# Designing a nanobody against ribosomal protein L5

The target is 50S ribosomal protein L5 from Candidatus Comchoanobacteraceae, a component of the large ribosomal subunit.

Target sequence: MTAIKASVSKNKVSAKTGSARQDIEKQVMKKYGLKSNMAVPKVIKVTVNMGLGQNANDKKELENALQEMALITGQKPVVTKVRKSEANFKIRQGWPIGIKVTLRKERMDDFINYLLTMTMPAVREFRGIKKQSLDQQGNLSLGIPDQSVFRSIPFEMILSIHGLDITVTTSGRNREMSYDVLKLMGFPFIEKEEGGSNGN

Starting nanobody: EVQLQASGGGLVQPGGSLRLSCAASGITYRINVMSWYRQAPGKQREVVATITVGGTTMYQDSVEGRFTISRDMAKNTVYLQMNSLKPEDTAVYFCNAESLFSLPKQYWGQGTQVTVSS

In silico complex, binder last:
């Protein structure tokens, strides 16, 4: 259910802008004293990684995970492999350990919008994205613990539950600036504050 | 391709209310924001209210407190509830949808006339 908001009075639009993109850029430029809209962070790419662990050695599990990722992202994933051997875990360099896809342009847009509108609301106990999920360079990292929240995967296809690590890479060099841009673009950051101000 | 159909305009007296609707069809999952713009005779088109895919809303100063933008995700429809209408609100109102992340792209609906007069 979409609730009618009482109004978010601190978020304003400029009557003179011709687009929401321009309005966001102007707000950020004013706040940070930027001279050019090229200095405003942009979303560059999204990387989706699914770790398979020991299941990567099972051909059926690997094939199904590749199909799941392709359905989730609309793009063929690549297999990630062990970079160095770890004798204590009987893992050898070059063995499959997971799958990964990098999304740009329209496929990136489709995935982000799917994530924000369909997938994140389906995650149990989702309360929003923590600002700490942004690194010093303004890149966002998200974990989805269970791939079954993606509605594009047929239930019968899932053999094992695997988490996804999603990284949204921005052109920003500043956590605060990327936070402001992503928030204005619709990313659901936690803003409240029953605990937000205490500095955990 | 995204197609937008706006409706709900009309003639109303000052202090009255109207509700505009904008239904989106096509490749709607690529849309990050939807907005209402208006253009009065002899003036430039201006943004009135915006709602993001995450539910954040934004308003022009002149309409804040009087207009409310909302979204029905099941119907892919955005509404503009306009209360306490003033003659200054008279304009053609346009629905807009926008893609923000890769190459920015806008889609426009046809305008709907709102006239506030005695």
């Amino acid at each position: 259910m979409t609730a009618i908001k009482a109004s978010v009075s601190k978020n304003k639009v400029s009557a003179k802008t011709g687009s929401a993109r321009q309005d966001i850029e102007k707000q950020v430029m004013k706040k940070y004293g930027l001279k050019s809209n090229m200095a405003v962070p942009k979303v560059i790419k999204v990387t989706v990684n699914m770790g398979l662990g020991q299941n990567a050695n099972d051909k059926k599990e690997l094939e199904n995970a590749l199909q799941e990722m392709a359905l989730i992202t609309g793009q063929k994933p690549v297999v990630t492999k062990v970079r160095k051997s770890e004798a204590n875990f009987k893992i050898r360099q070059g063995w499959p350990i997971g799958i990964k896809v990098t999304l740009r342009k329209e496929r990136m847009d489709d995935f982000i919008n799917y994530l924000l509108t369909m997938t994140m609301p389906a995650v149990r106990e989702f309360r929003g994205i923590k600002k700490q999920s942004l690194d010093q360079q303004g890149n966002l990292s998200l974990g989805i613990p269970d791939q079954s929240v993606f509605r594009s995967i047929p239930f019968e296809m899932i053999l094992s539950i695997h988490g996804l690590d999603i990284t949204v890479t921005t052109s920003g060099r500043n956590r605060e600036m990327s936070y402001d841009v992503l928030k204005l673009m619709g990313f659901p950051f936690i803003e409240k504050e029953e605990g937000g101000s205490n500095g955990n | 391709e995204v197609q937008l159909q706006a409706s709900g305009g009309g003639l109303v007296q000052p202090g009255g209310s109207l509700r505009l609707s904008c239904a989106a069809s096509g490749i709607t999952y690529r849309i990050n924001v939807m907005s209402w713009y208006r253009q009065a005779p002899g003036k430039q088109r201006e943004v009135v209210a915006t709602i993001t895919v995450g539910g954040t809303t934004m308003y022009q100063d002149s309409v804040e407190g009087r207009f409310t933008i909302s979204r029905d995700m099941a119907k892919n429809t955005v509404y503009l509830q306009m209360n306490s209408l003033k003659p200054e609100d008279t304009a053609v109102y346009f629905c807009n949808a926008e893609s923000l992340f890769s190459l920015p792209k806008q889609y426009w609906g046809q305008g709907t006339q709102v006239t506030v007069s005695s």

The site includes the target's N11–S19 loop, the following helix from A20, helical residues around D109 and D110, and a nonpolar patch containing V43, I112, M185 and F187. Numbering is sequential along each chain, not an antibody scheme, and substitutions always belong to the binder. All structures and outcomes are computed rather than measured, so they may be mistaken.

## Candidate 1

Problem: What does L100P do in CDR3?

Solution: It brings a large predicted loss. Leucine rests against target A20, R21 and M185, whereas the proline variant has no reliable placement. Proline's shorter reach and constrained backbone may both contribute.

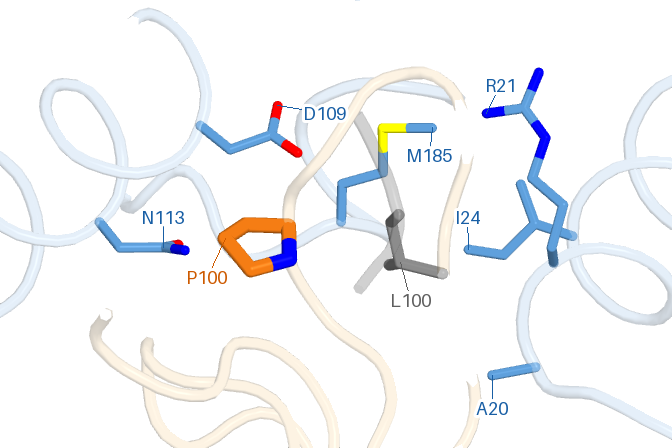
L100P overlaid on the earlier pose near target A20, R21 and M185, with the old side chain gray, the new orange and target residues blue. Dashes in these pictures mark polar contacts in a single prediction; the text follows the consensus of the predictions, so the two can differ.

## Candidate 2

Problem: How do V53P, E98Q and S102L fare together?

Solution: They are computed to be strongly unfavorable. Originally, binder V53 touches target T117, binder E98 hydrogen-bonds to the backbone of target A20 and R21, and binder S102 hydrogen-bonds to target D109. Leucine lacks serine's hydroxyl, but no clear complex emerges and no substitution can be singled out.

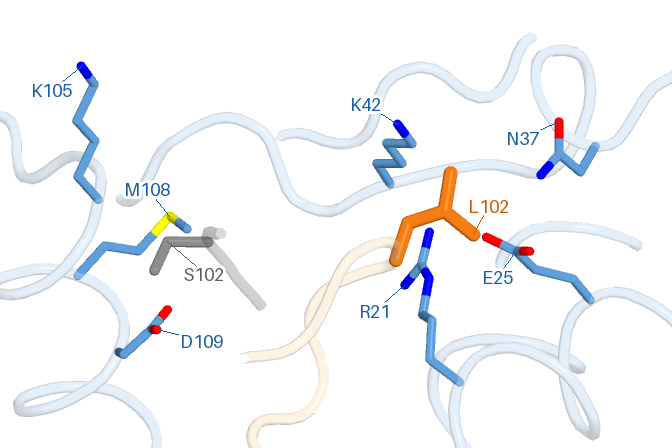
S102L overlaid on the earlier pose near target K105 and D109.

## Candidate 3

Problem: What follows from M58R and Y59W in CDR2, with S99Y in CDR3?

Solution: A predicted gain makes this the working design. R58 keeps methionine's contact with target N11 but loses target V13 and L184. W59 preserves backbone pairing with target N11 and V13 and adds packing against the former. Y99 leans on target D109, which serine only grazed. The larger aromatic surfaces may help, though their effects are not isolated.

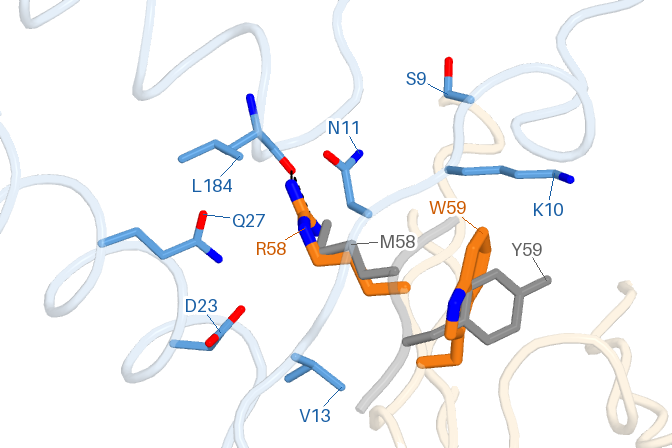
M58R and Y59W beside target N11, V13 and L184.

## Candidate 4

Problem: What happens with Y29R and I31Y in CDR1, plus E98K?

Solution: The candidate comes out far behind in the prediction, with no settled pose. Beforehand, Y29 contacts target E106, R107 and D110, and the binder's I31 backbone bonds to target N113. Lysine cannot accept the hydrogen bonds that binder E98 receives from the target backbone, one possible cause.

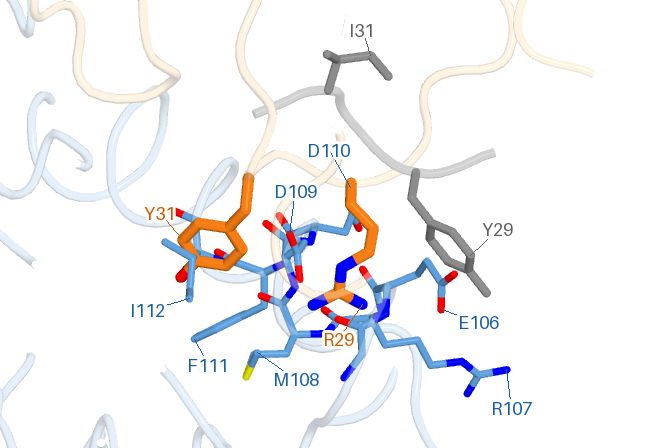
Y29R and I31Y overlaid on the earlier pose near target E106, R107 and D110.

## Candidate 5

Problem: What is the effect of R58Y alone?

Solution: It is predicted to be very harmful. Arginine lies against target N11, while the tyrosine variant cannot be placed with confidence. A rigid ring may fit here less readily than a flexible chain.

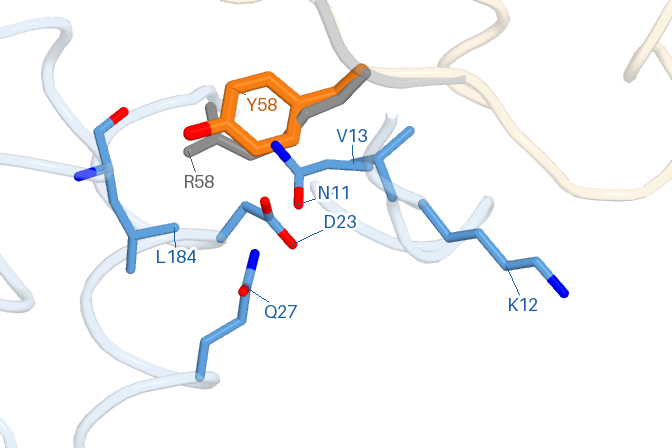
R58Y overlaid on the earlier pose near target N11 and D23.

## Candidate 6

Problem: How does combining N32F, L100W and F101D turn out?

Solution: The result is a much poorer predicted binder, without a dependable pose. Binder N32 originally bonds to the backbone of target D109, while binder L100 and F101 both touch target M185. Putting aspartate into a nonpolar patch beside acidic target D109 is plausibly costly, though the added rings could also crowd the interface.

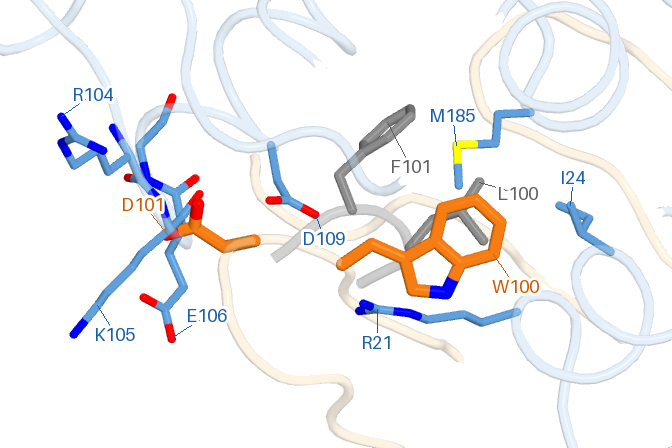
L100W and F101D overlaid on the earlier pose near target R21, D109 and M185.

## Candidate 7

Problem: How does L100T compare with the working design?

Solution: It gives a predicted loss. Threonine retains target A20 and R21 but gives up packing against target I24 and M185, and a backbone bond to target D109. Leucine's longer nonpolar chain seems to fill this space better.

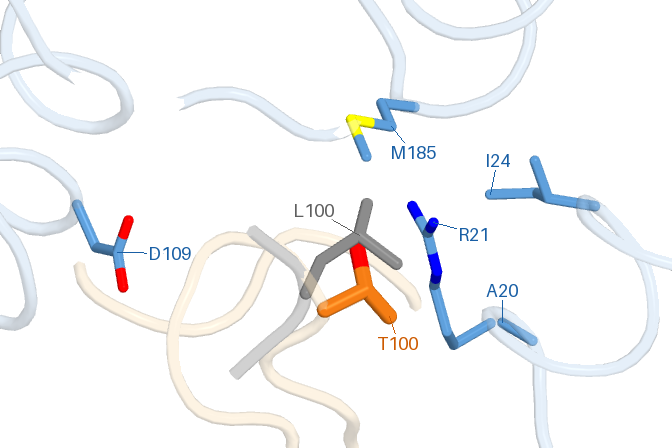
L100T among target A20, R21, I24 and M185.

## Candidate 8

Problem: What do W59Q, F101V and Q106T do together?

Solution: They are computed to be highly unfavorable, and the binding geometry becomes uncertain. They remove the rings lying against target N11 and the nonpolar patch, and shorten the side chain bonding to target G18. Any of these changes could matter.

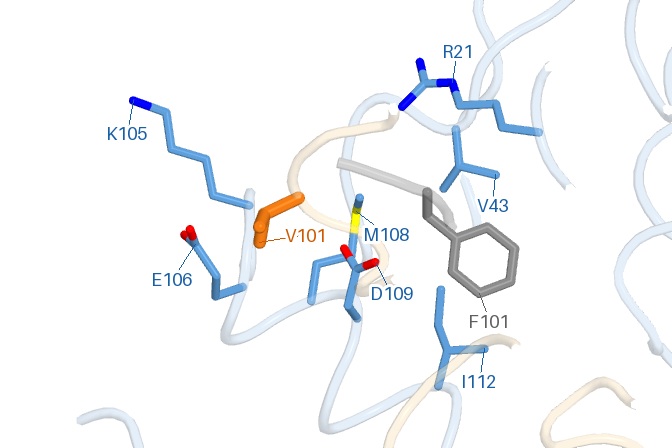
F101V overlaid on the earlier pose near target V43, D109 and I112.

## Candidate 9

Problem: Where do G55R, R58K and Y99G leave the design?

Solution: It falls far behind in the prediction. Binder G55 has no stable contact to lose, whereas binder R58 and Y99 touch target N11 and D109, respectively. Exchanging glycines could alter loop shapes, but there is no trustworthy new pose to show this.

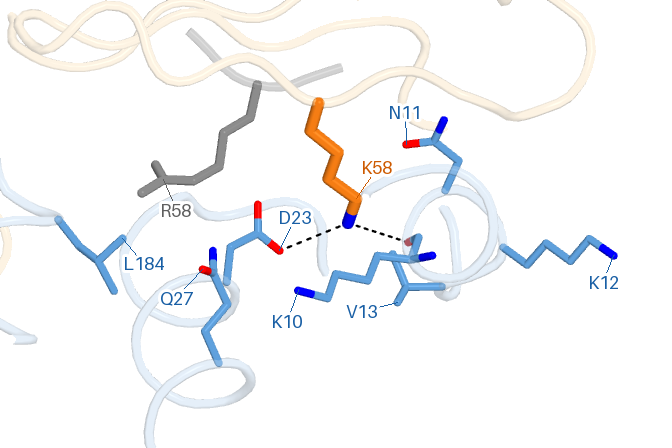
R58K near target N11, V13 and D23.

## Candidate 10

Problem: What comes of R30P, W59Q and E98S?

Solution: The predicted loss is large, with no convincing complex. Proline removes binder R30's salt bridge to target D110, glutamine replaces the ring against target N11, and serine may be too short to reach the backbone of target A20 and R21. Their shares cannot be separated.

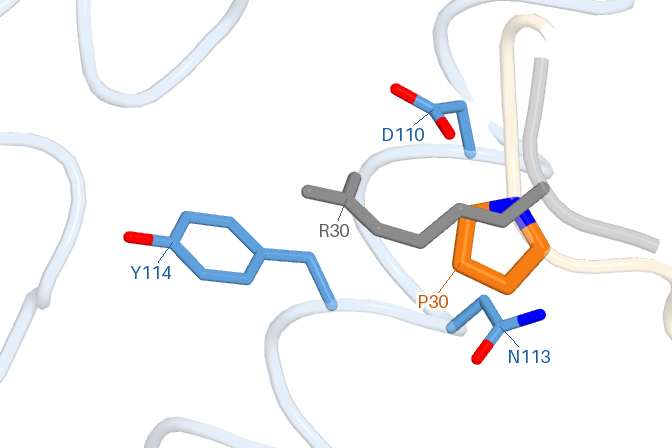
R30P overlaid on the earlier pose near target D110, N113 and Y114.

## Candidate 11

Problem: What if R30K accompanies the reversions R58M and W59Y?

Solution: The combination is predicted to be very harmful. The replaced residues contact target D110 and N11, among others, and the new contacts are unresolved. Methionine and tyrosine are accommodated in the starting design, which casts suspicion on R30K without isolating it.

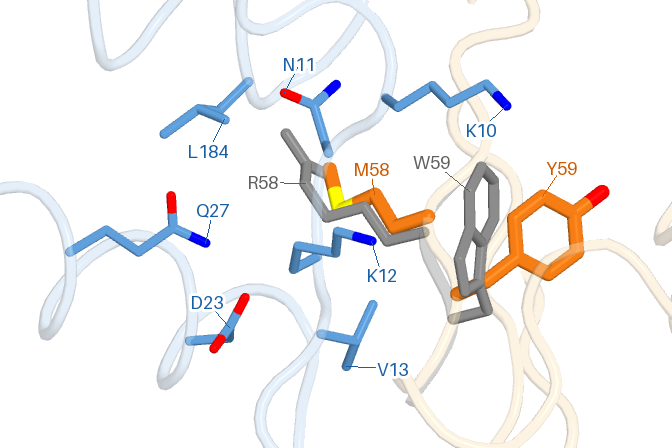
R58M and W59Y beside target N11, K12 and V13.

## Candidate 12

Problem: What does R30K do by itself?

Solution: It makes a far poorer predicted binder. Arginine forms a salt bridge with target D110 and lies against target N113 and Y114, while lysine yields no reliable arrangement. Charge alone appears insufficient, so arginine's reach and flat, hydrogen-bonding guanidinium group probably matter.

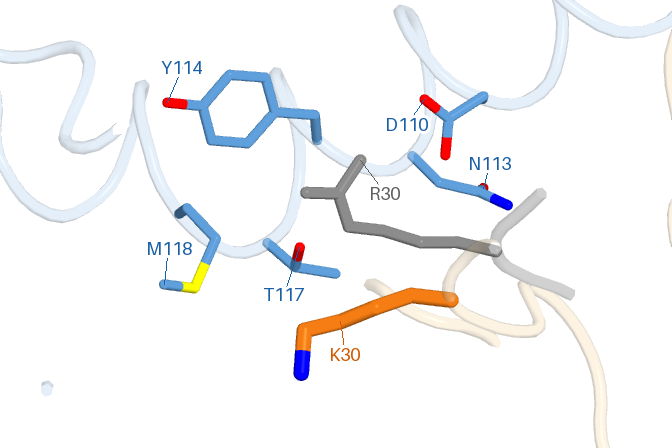
R30K near target D110, N113 and Y114.

## Candidate 13

Problem: How do T52N and R58K in CDR2 fare with L103G in CDR3?

Solution: They come out ahead in the prediction and join the working design. N52 hydrogen-bonds to the backbone of target L184, which threonine scarcely reached. K58 keeps target N11, adds target V13 and forms a salt bridge with target D23. Binder position 103 has no lasting contact either way. The new polar bonds may explain the gain, and lysine at 58 is evidently tolerable in this setting, despite candidate 9.

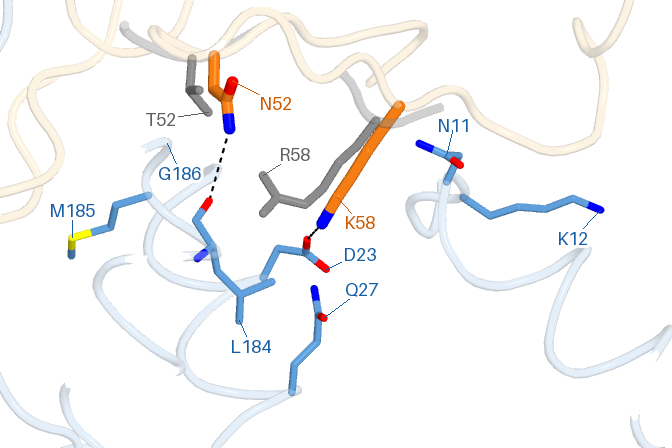
R58K and T52N near target N11, D23 and L184.

## Candidate 14

Problem: What is the effect of F101A?

Solution: It is computed to be severely unfavorable. Phenylalanine nestles among target V43, D109, I112, M185 and F187, and with alanine no definite pose remains. A methyl group probably cannot replace this hydrophobic anchor.

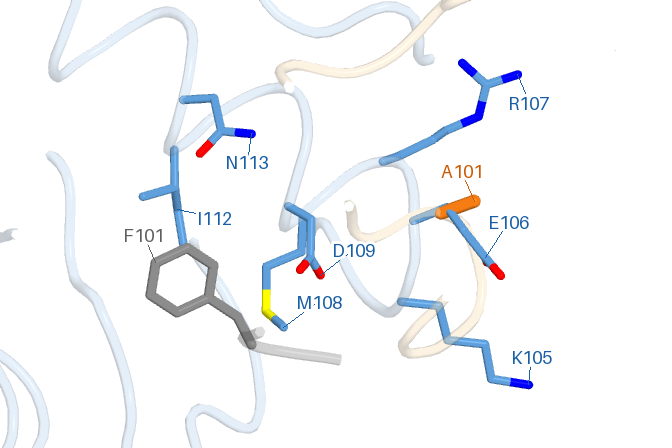
F101A overlaid on the earlier pose near target D109 and I112.

## Candidate 15

Problem: How does Y29R fare alone?

Solution: It is predicted to be helpful and enters the working design. Tyrosine touches target D110 and Y114. Arginine loses the latter contact but gains a salt bridge to target D110 and a backbone bond to target N113, while binder R30 picks up target E106 and D109. Positive charge likely suits this acidic surface, suggesting that candidate 4 suffered from its other substitutions.

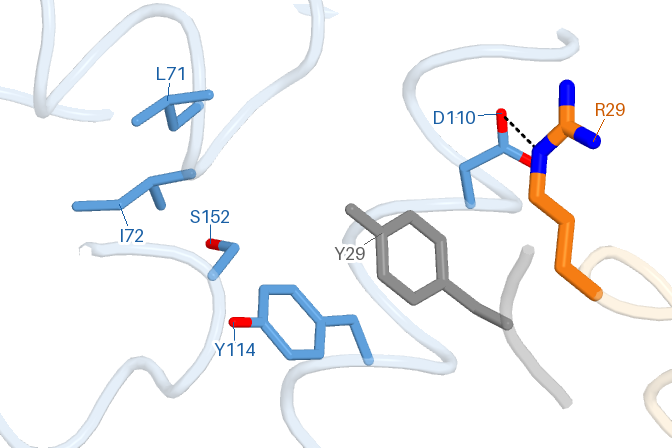
Y29R beside target D110 and Y114.

## Candidate 16

Problem: What happens with R30Y?

Solution: It comes out behind in the prediction and is not kept. Tyrosine lies against target N113, Y114 and M118, giving up arginine's salt bridge to target D110 and hydrogen bond to target E106. The new packing apparently fails to compensate.

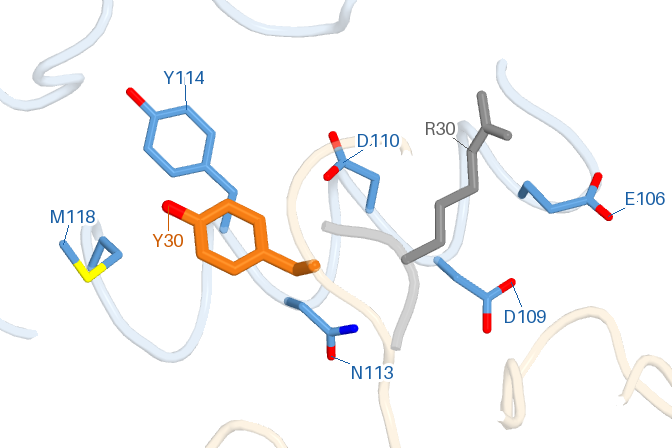
R30Y among target D110, N113, Y114 and M118.

## What this target wants from a binder

Candidate 15 is the best overall and a far better predicted binder than the start. It carries Y29R, T52N, M58K, Y59W, S99Y and L103G.

Final sequence: EVQLQASGGGLVQPGGSLRLSCAASGITRRINVMSWYRQAPGKQREVVATINVGGTTKWQDSVEGRFTISRDMAKNTVYLQMNSLKPEDTAVYFCNAEYLFSGPKQYWGQGTQVTVSS

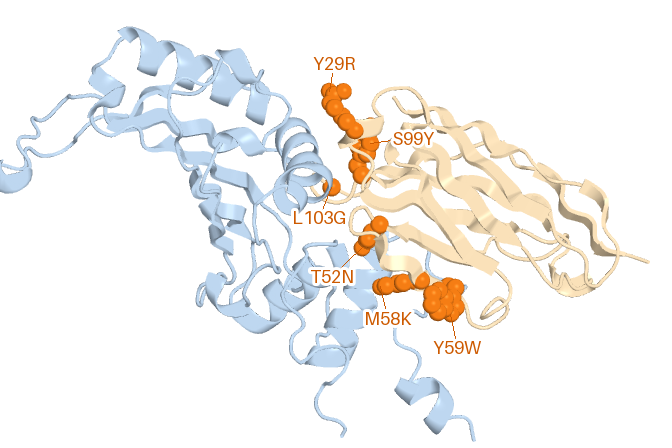
The final complex, with the target pale blue, the binder pale orange and side chains that differ from the start as orange spheres.

The predictions favor leucine at binder position 100 and phenylalanine at 101 against the nonpolar surface around target M185, with arginines at binder positions 29 and 30 facing target D110. Single substitutions support each choice.

With less certainty, because they arrive in groups, the predictions favor binder K58 reaching target D23, binder N52 bonding to target L184, and binder W59 lying along the target's N11–V13 backbone. Binder E98 retains its bonds to the backbone of target A20 and R21, and every candidate replacing it is a much poorer predicted binder, though none changes it alone.

The predictions disfavor shrinking binder F101, placing proline or threonine at 100, putting tyrosine at 58, and replacing R30, even with lysine.